# Redesigning a nanobody against the bacterial 10 kDa chaperonin

The target, the bacterial 10 kDa chaperonin: MLEGKKILPNKILVKRVIIKKDRTDSGIIIPDMAEEVTFVGEVILVGDVPAKLQEPIKIGDRVMYPPRAFQKVRVDDIDYALLNYTDVLLFW

The starting nanobody, numbered sequentially along its chain: QVQLVESGGGLVQAGGSLRLSCAASGFTVSSNVMHWYRQAPGKEREWVAAIGVVFGNAHYADSVKGRFTISRDNAKNTVYLQMNSLKPEDTAVYYCNVEVPRGGDYIDQYWGQGTQVTVSS

Co-folded model of the target and the binder:
Amino acid sequence: MLEGKKILPNKILVKRVIIKKDRTDSGIIIPDMAEEVTFVGEVILVGDVPAKLQEPIKIGDRVMYPPRAFQKVRVDDIDYALLNYTDVLLFW
Amino acid sequence: QVQLVESGGGLVQAGGSLRLSCAASGFTVSSNVMHWYRQAPGKEREWVAAIGVVFGNAHYADSVKGRFTISRDNAKNTVYLQMNSLKPEDTAVYYCNVEVPRGGDYIDQYWGQGTQVTVSS
């Protein structure tokens, strides 16, 4: 349970979301990858606003991030990913 | 319709350099996360590099860090992979990829046809 917990500036805490990745190529058959290269997470906590953005990342947003760019954080048997704000590739 | 067309592959001696291009249409490279992958014969496809949207930061597989550089030219709607200090182990078909969120928890993936890179010793 994250109630009352805070995170440092420039950090975002996310919970990984299982994403369905549809293949929409023009008929090229590509074998499955050995490992996933991007993850998607739902934003749970956001530290103090770091860089100037047209629109800030908010709790509830989806973020795409590289798997090697996070620290695993376990709270009450739930796994979260702690990211630097600048490692976010895309959000929506 | 989304299309990705890779070019610039070829035969090069070890220690040499090549620049791959990925010309995109049907979307803008500046607004989407772009990747390079590669696949050697008989092996699984492996990720090589990515360039992000929000901060434009590049990310690389450990095997290519310091030798390869991903970049984009928004005016030409094109992504590049500059490959320096090439090794025979870099021999593979190189693929360009884009991941496009579609809404809900879905992502559409698009792939190019690939371009062959062969590094001779």

All structures and binding effects here are computed, and would need experiments to confirm them.

## V33N and N57G

Binder V33 rests on target M64, L89 and L90, while binder N57 hydrogen-bonds to target T86's backbone. What do asparagine and glycine do in their places?

Computed binding goes down. N33 keeps only L89, G57 loses its bond, and binder V54 loses a backbone bond to L89. A polar side chain probably suits this greasy patch poorly.

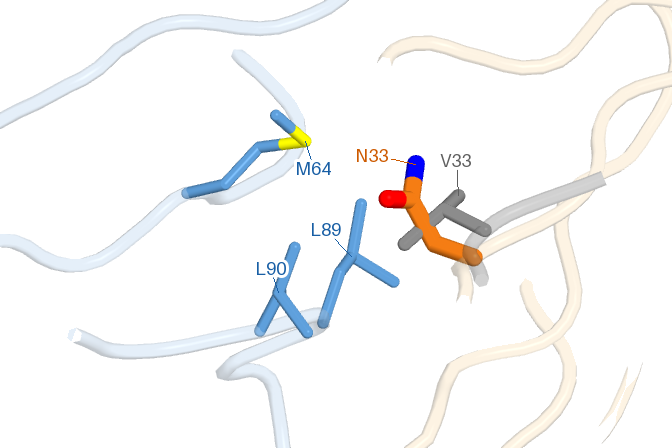
V33N beside target M64, L89 and L90, with the old side chain gray, the new orange and the target blue. Here and below, any dashes link polar atoms that lie close in one sampled model; the description keeps to bonds found in a majority of the models.

## G104R and I107V

In the binder's CDR3 loop, G104 has no steady partner and I107 touches target I19 and K21. What if the first grows and the second shrinks?

The calculation favors the pair, which becomes the parent sequence. R104 hydrogen-bonds to target G60 and R62, apparently offsetting the like charge of R62. V107 trades K21 for target M64 and W92, and binder G103 gains a backbone bond to W92.

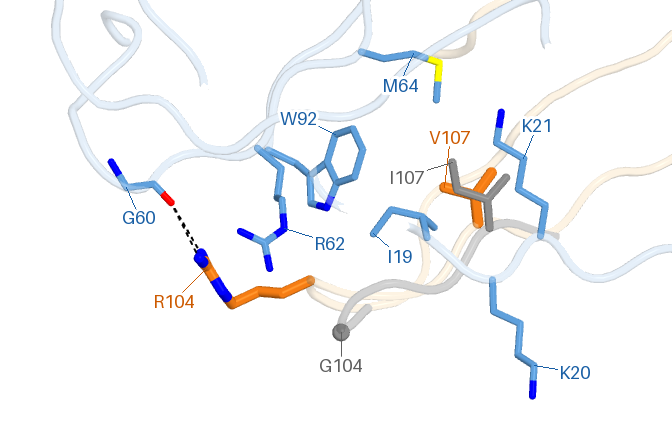
I107V and G104R with target I19, G60, R62, M64 and W92.

## G52S, Y106F and Q109H

Binder G52 grazes target L89, Y106 lies against target K20, and Q109 pairs backbones with target D22. How does replacing all three fare?

The variant is disfavored. S52 meets L89 and F106 adds target R23, but H109 loses its pairing and binder V107 loses its bond to K20. Fraying this strand probably outweighs the added packing.

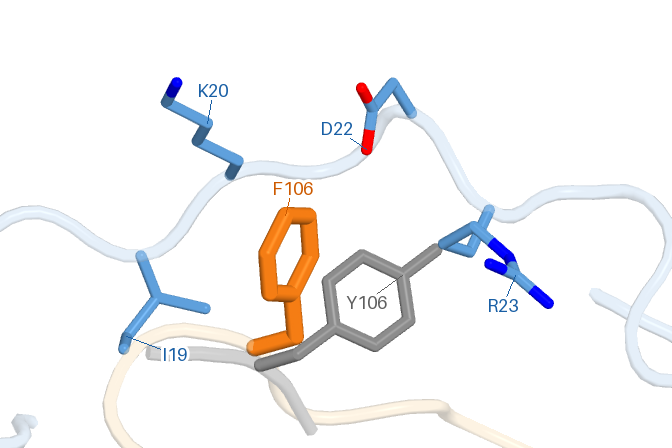
Y106F near target K20 and R23.

## G52S and R104G

What if G52S, beside target L89, instead accompanies removal of the binder arginine that holds target G60 and R62?

Computed binding falls. S52 again meets L89, but G104 only brushes target W92, and binder G103 loses its bond there. The arginine may help position the loop.

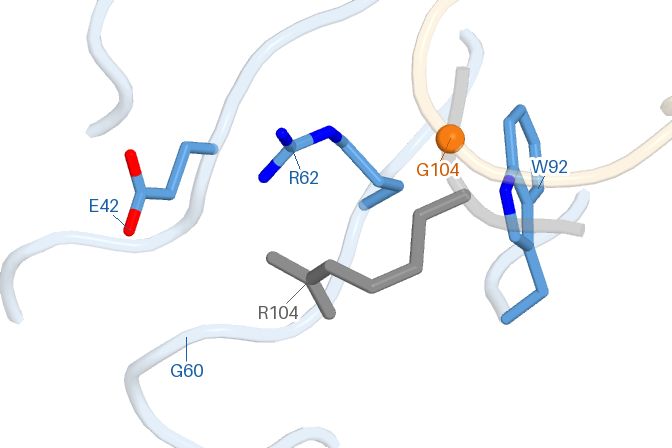
R104G near target G60, R62 and W92.

## G52K and P101A

Binder G52 is barely within reach of target L89, while P101 covers target L90 and W92. What comes of lysine and alanine here?

The pair is predicted to be damaging. K52 bonds to target T86's backbone as binder N57 loses that bond, and A101 keeps only W92. The variant seems to swap one bond for another while shedding L90 contact.

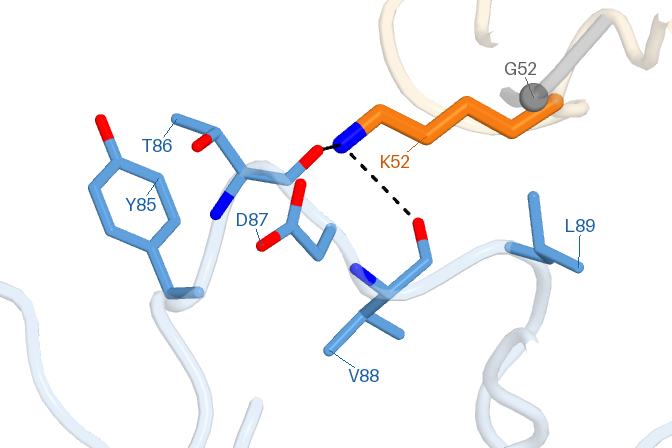
G52K near target T86 and L89.

## V33I and Y106E

How about enlarging binder V33, on target M64, L89 and L90, while making Y106, on target K20, acidic?

The calculation disfavors this. I33 finds no new partners, and E106 leaves K20 without forming a salt bridge. Crowding at 33 or lost packing at 106 could be responsible.

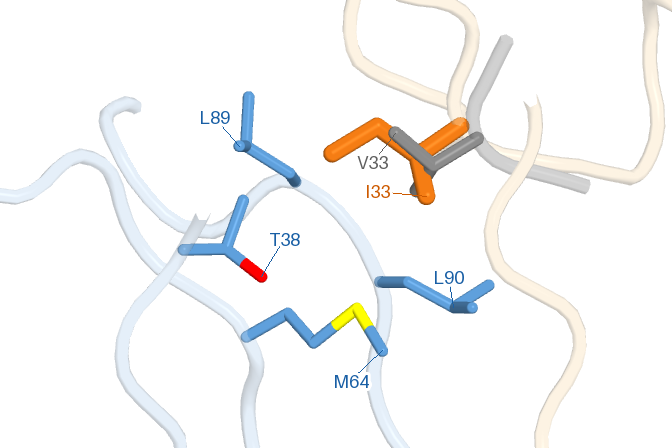
V33I with target M64, L89 and L90.

## R104G and Q109D

Binder R104 holds target G60 and R62, and Q109 touches target K21 and pairs with D22. What happens with glycine and aspartate?

Computed binding drops. D109 forms a salt bridge with K21 but loses the backbone pairing, and the arginine's contacts vanish. One charge pair apparently cannot cover those losses.

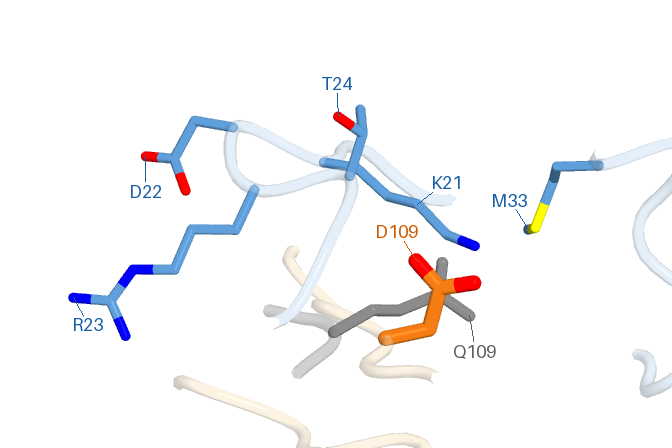
Q109D near target K21 and D22.

## N57T and P101S

Binder N57 bonds to target T86, and P101 sits on target L90 and W92. How do small hydroxyl side chains compare?

They are disfavored in the calculation. T57 preserves the bond while S101 loses L90, making position 101 the likelier cause.

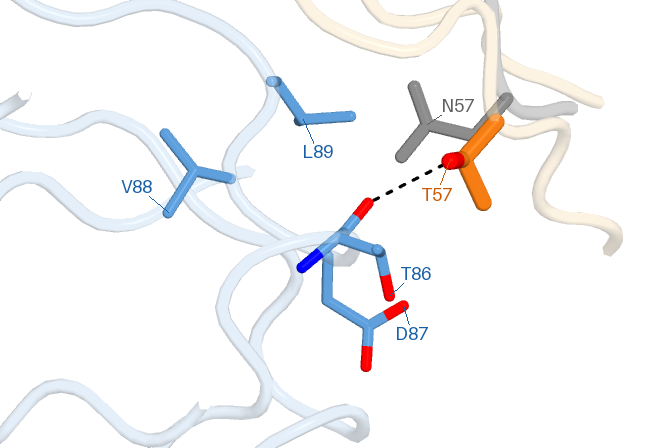
N57T near target T86 and D87.

## G103M and R104Y

Binder G103 bonds to target W92, next to R104 on target G60 and R62. What do methionine and tyrosine bring?

Predicted binding declines. Neither finds a steady partner, and binder V107 loses W92. This turn may depend on glycine's flexibility, arginine's hydrogen bonding, or both.

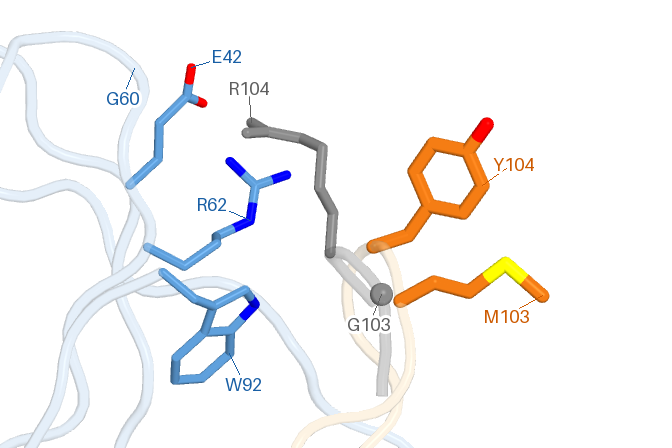
R104Y and G103M near target G60, R62 and W92.

## Y106L and V107I

Binder Y106 touches target K20, and V107 touches target I19, M64 and W92. What do leucine and isoleucine do?

They are predicted to be tolerated, with binding about level, and the parent sequence stays. L106 keeps K20, while I107 packs against target I19 and K21. Its backbone bonds survive, which may explain the tolerance.

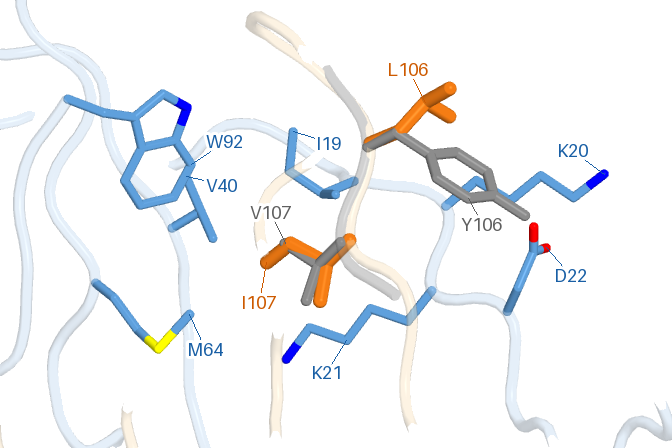
V107I and Y106L with target I19, K20, K21, M64 and W92.

## V53I and E99D

Binder V53 lies on target L90, while E99 forms a salt bridge with target K21 and bonds to T38. What if one lengthens and the other shortens?

Computed binding goes down. I53 keeps the same contacts, and D99 holds T38 but loses the salt bridge, probably for lack of reach.

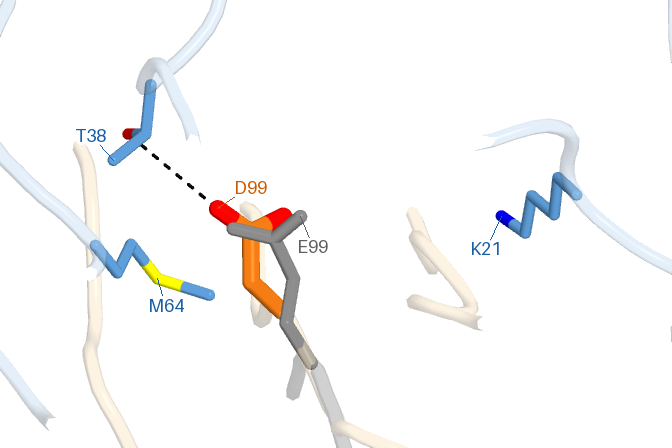
E99D with target K21, T38 and M64.

## H35E and Y106Q

Binder H35 skims target V37 and T38, and Y106 leans on target K20. How do glutamate and glutamine fare?

Computed binding goes up, making this the parent sequence. E35 hydrogen-bonds to T38, Q106 makes only glancing contacts, and the binder's framework residues E44 and R45 engage target D32 to A34. Binder E99 switches from target K21 to K20, and CDR3's backbone pairing slides by one residue. The gain may come from this wider rearrangement.

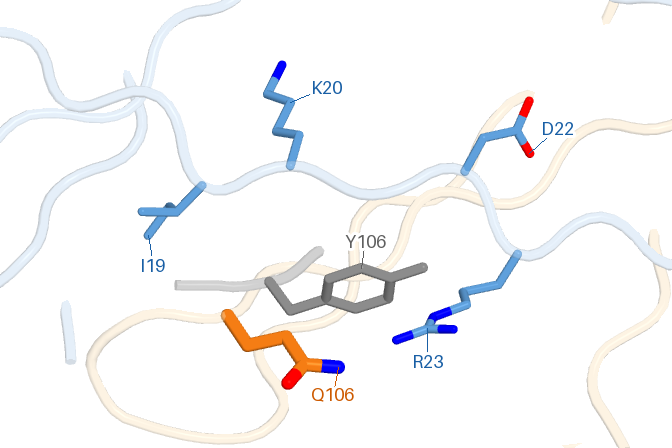
Y106Q near target I19, K20 and R23.

## N57H, H59Y and D105R

Binder N57 bonds to target T86, H59 touches target P66 and D87, and D105 pairs with target R62. What follows from two larger side chains and a charge reversal?

Computed binding falls steeply, and the nanobody shifts. H57 and Y59 add contacts, but R105 loses the salt bridge. A positive charge replacing R62's acidic partner is a plausible cause.

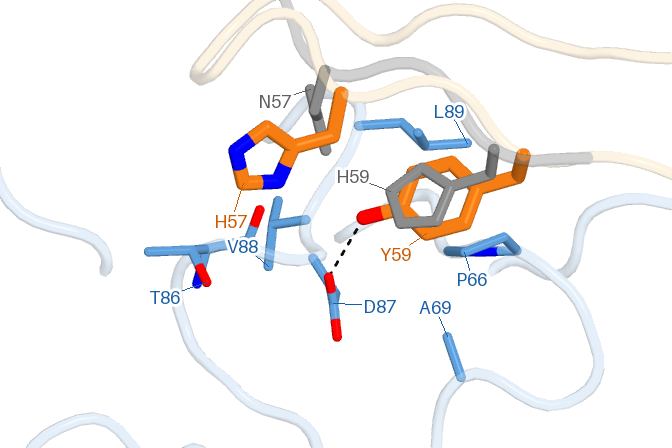
H59Y and N57H with target P66, T86, D87 and L89.

## V107F and Y110N

Binder V107 now nestles against target I19, K20 and W92, and Y110 against target R23. What if 107 gains a ring and 110 loses one?

This is predicted to be severely damaging. No reliable bound structure emerges, so there are no contacts to explain it, though phenylalanine may be too bulky.

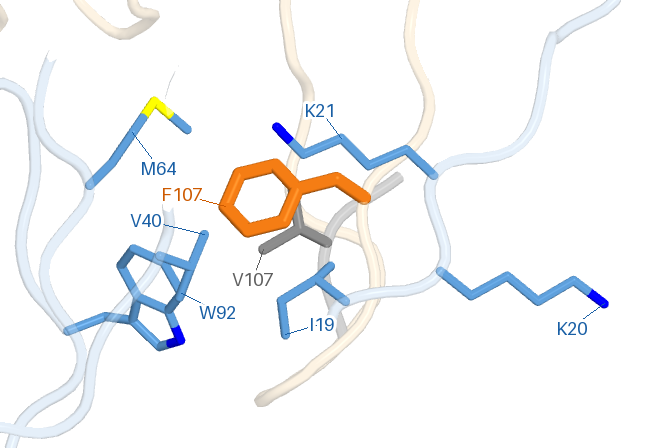
V107F with target I19, K20, M64 and W92.

## V107F and Y110T

What if the same phenylalanine, by target I19 and W92, comes with threonine replacing binder Y110 on target R23?

Computed binding again plunges, and the nanobody cannot be placed reliably. Suspicion falls on F107, although both variants also remove the tyrosine.

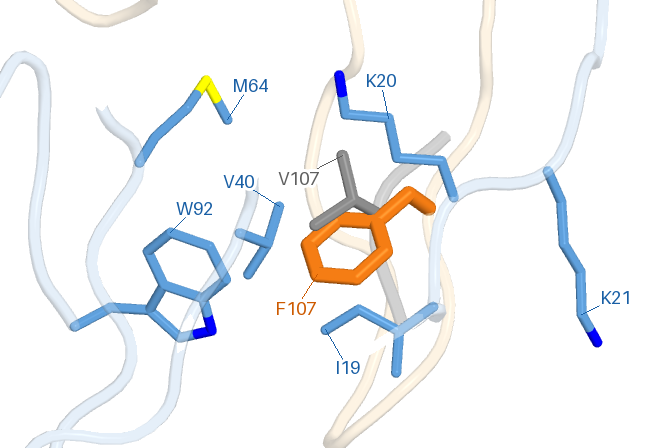
V107F overlaid on the parent's pose, with target I19, M64 and W92.

## I51L, Q109R and Y110T

Binder I51 grazes target L89, Q109 pairs backbones with target K21 and R23, and Y110 covers R23. How do leucine, arginine and threonine compare?

The calculation disfavors them. R109 adds salt bridges to target D22 and D32, but L51 has no steady partner and T110 scarcely reaches R23. Lost tyrosine packing and lost framework contacts may outweigh the new charge pairs.

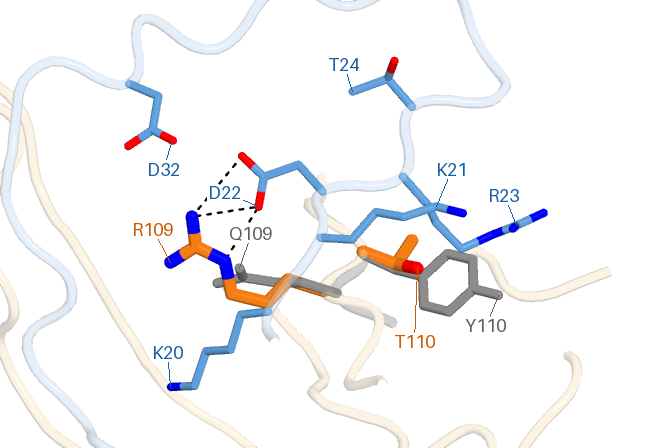
Q109R and Y110T with target D22, R23 and D32.

## I51V and Y110S

What about trimming binder I51, at the edge of target L89, together with Y110 on target R23?

Predicted binding weakens. V51 still grazes L89, whereas S110 loses contact, suggesting that the ring's packing against arginine matters.

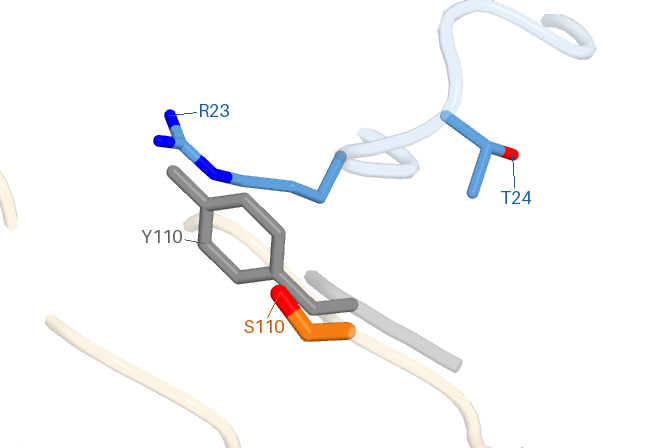
Y110S near target R23 and T24.

## I51L, P101F and Y110I

Binder I51 borders target L89, P101 sits on target L90 and W92, and Y110 on target R23. How do other hydrophobic residues perform?

They are strongly disfavored by the calculation. F101 adds target M64, but L51 and I110 lack steady partners, and the framework loses contacts with target D32. Bulk at 101 may compound the tyrosine's loss.

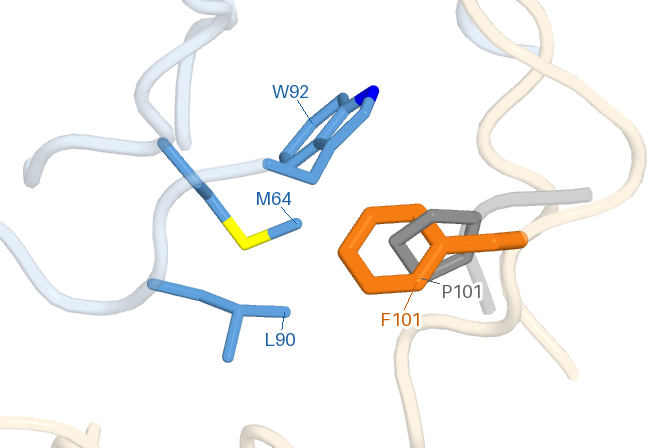
P101F with target M64, L90 and W92.

## E99L, P101V and Q109V

Binder E99 contacts target K20, T38 and M64, P101 covers target L90 and W92, and Q109 pairs with target K21 and R23. What do branched hydrophobic residues do here?

The trio is predicted to be advantageous and is carried forward. L99 keeps M64 and V101 keeps W92, while V109 retains the backbone pairing and packs against K20 and K21. Valine's preference for strands and a less polar neighbor for M64 may outweigh the lost salt bridge with K20, though no single change can be credited.

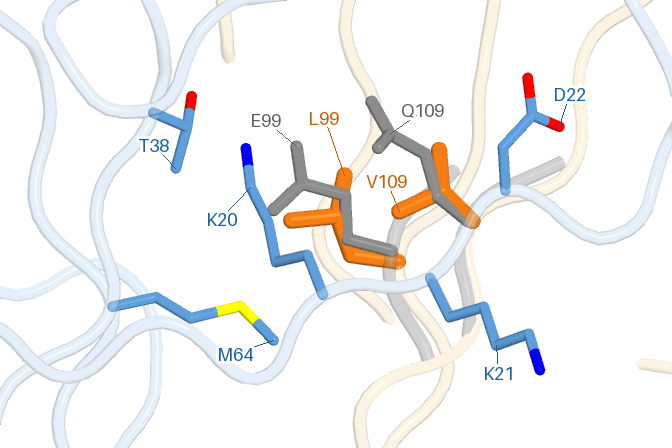
Q109V and E99L with target K20, K21, T38 and M64.

## The design with H35E, E99L, P101V, G104R, Y106Q, I107V and Q109V

This last variant is the best overall, with computed binding far above the start: QVQLVESGGGLVQAGGSLRLSCAASGFTVSSNVMEWYRQAPGKEREWVAAIGVVFGNAHYADSVKGRFTISRDNAKNTVYLQMNSLKPEDTAVYYCNVLVVRGRDQVDVYWGQGTQVTVSS

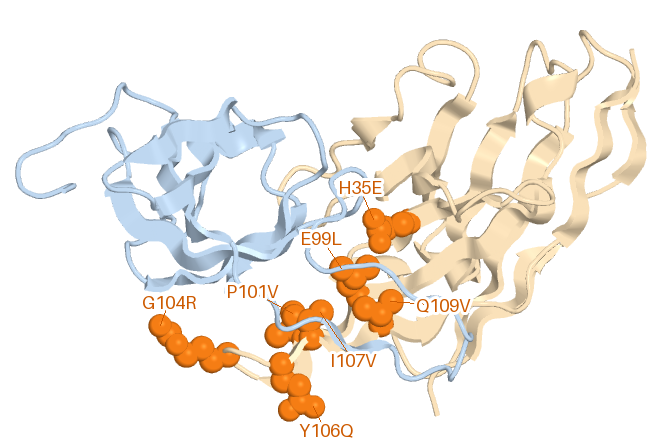
The final complex, with the target pale blue, the binder pale orange and changed side chains as orange spheres.

## What this target wants

The predictions favor backbone pairing along two target segments: binder V53 and V54 with target L89, and binder V107 and V109 with target I19, K21 and R23. Between them, the target's hydrophobic patch of M64, L89, L90 and W92 suits modest aliphatic side chains at binder positions 33, 99, 101 and 107.

Around that core, the favored binder has glutamate at 35 for target T38, asparagine at 57 for target T86, and glycine, arginine and aspartate at 103 to 105 for target W92, G60 and R62. It also keeps tyrosine at 110 against target R23.

The calculations argue against phenylalanine at binder 101 or 107, a polar residue at 33, a positive charge at 105, removing Y110, and trading backbone bonds for side-chain contacts. Because every variant combines changes, each of these preferences remains an inference.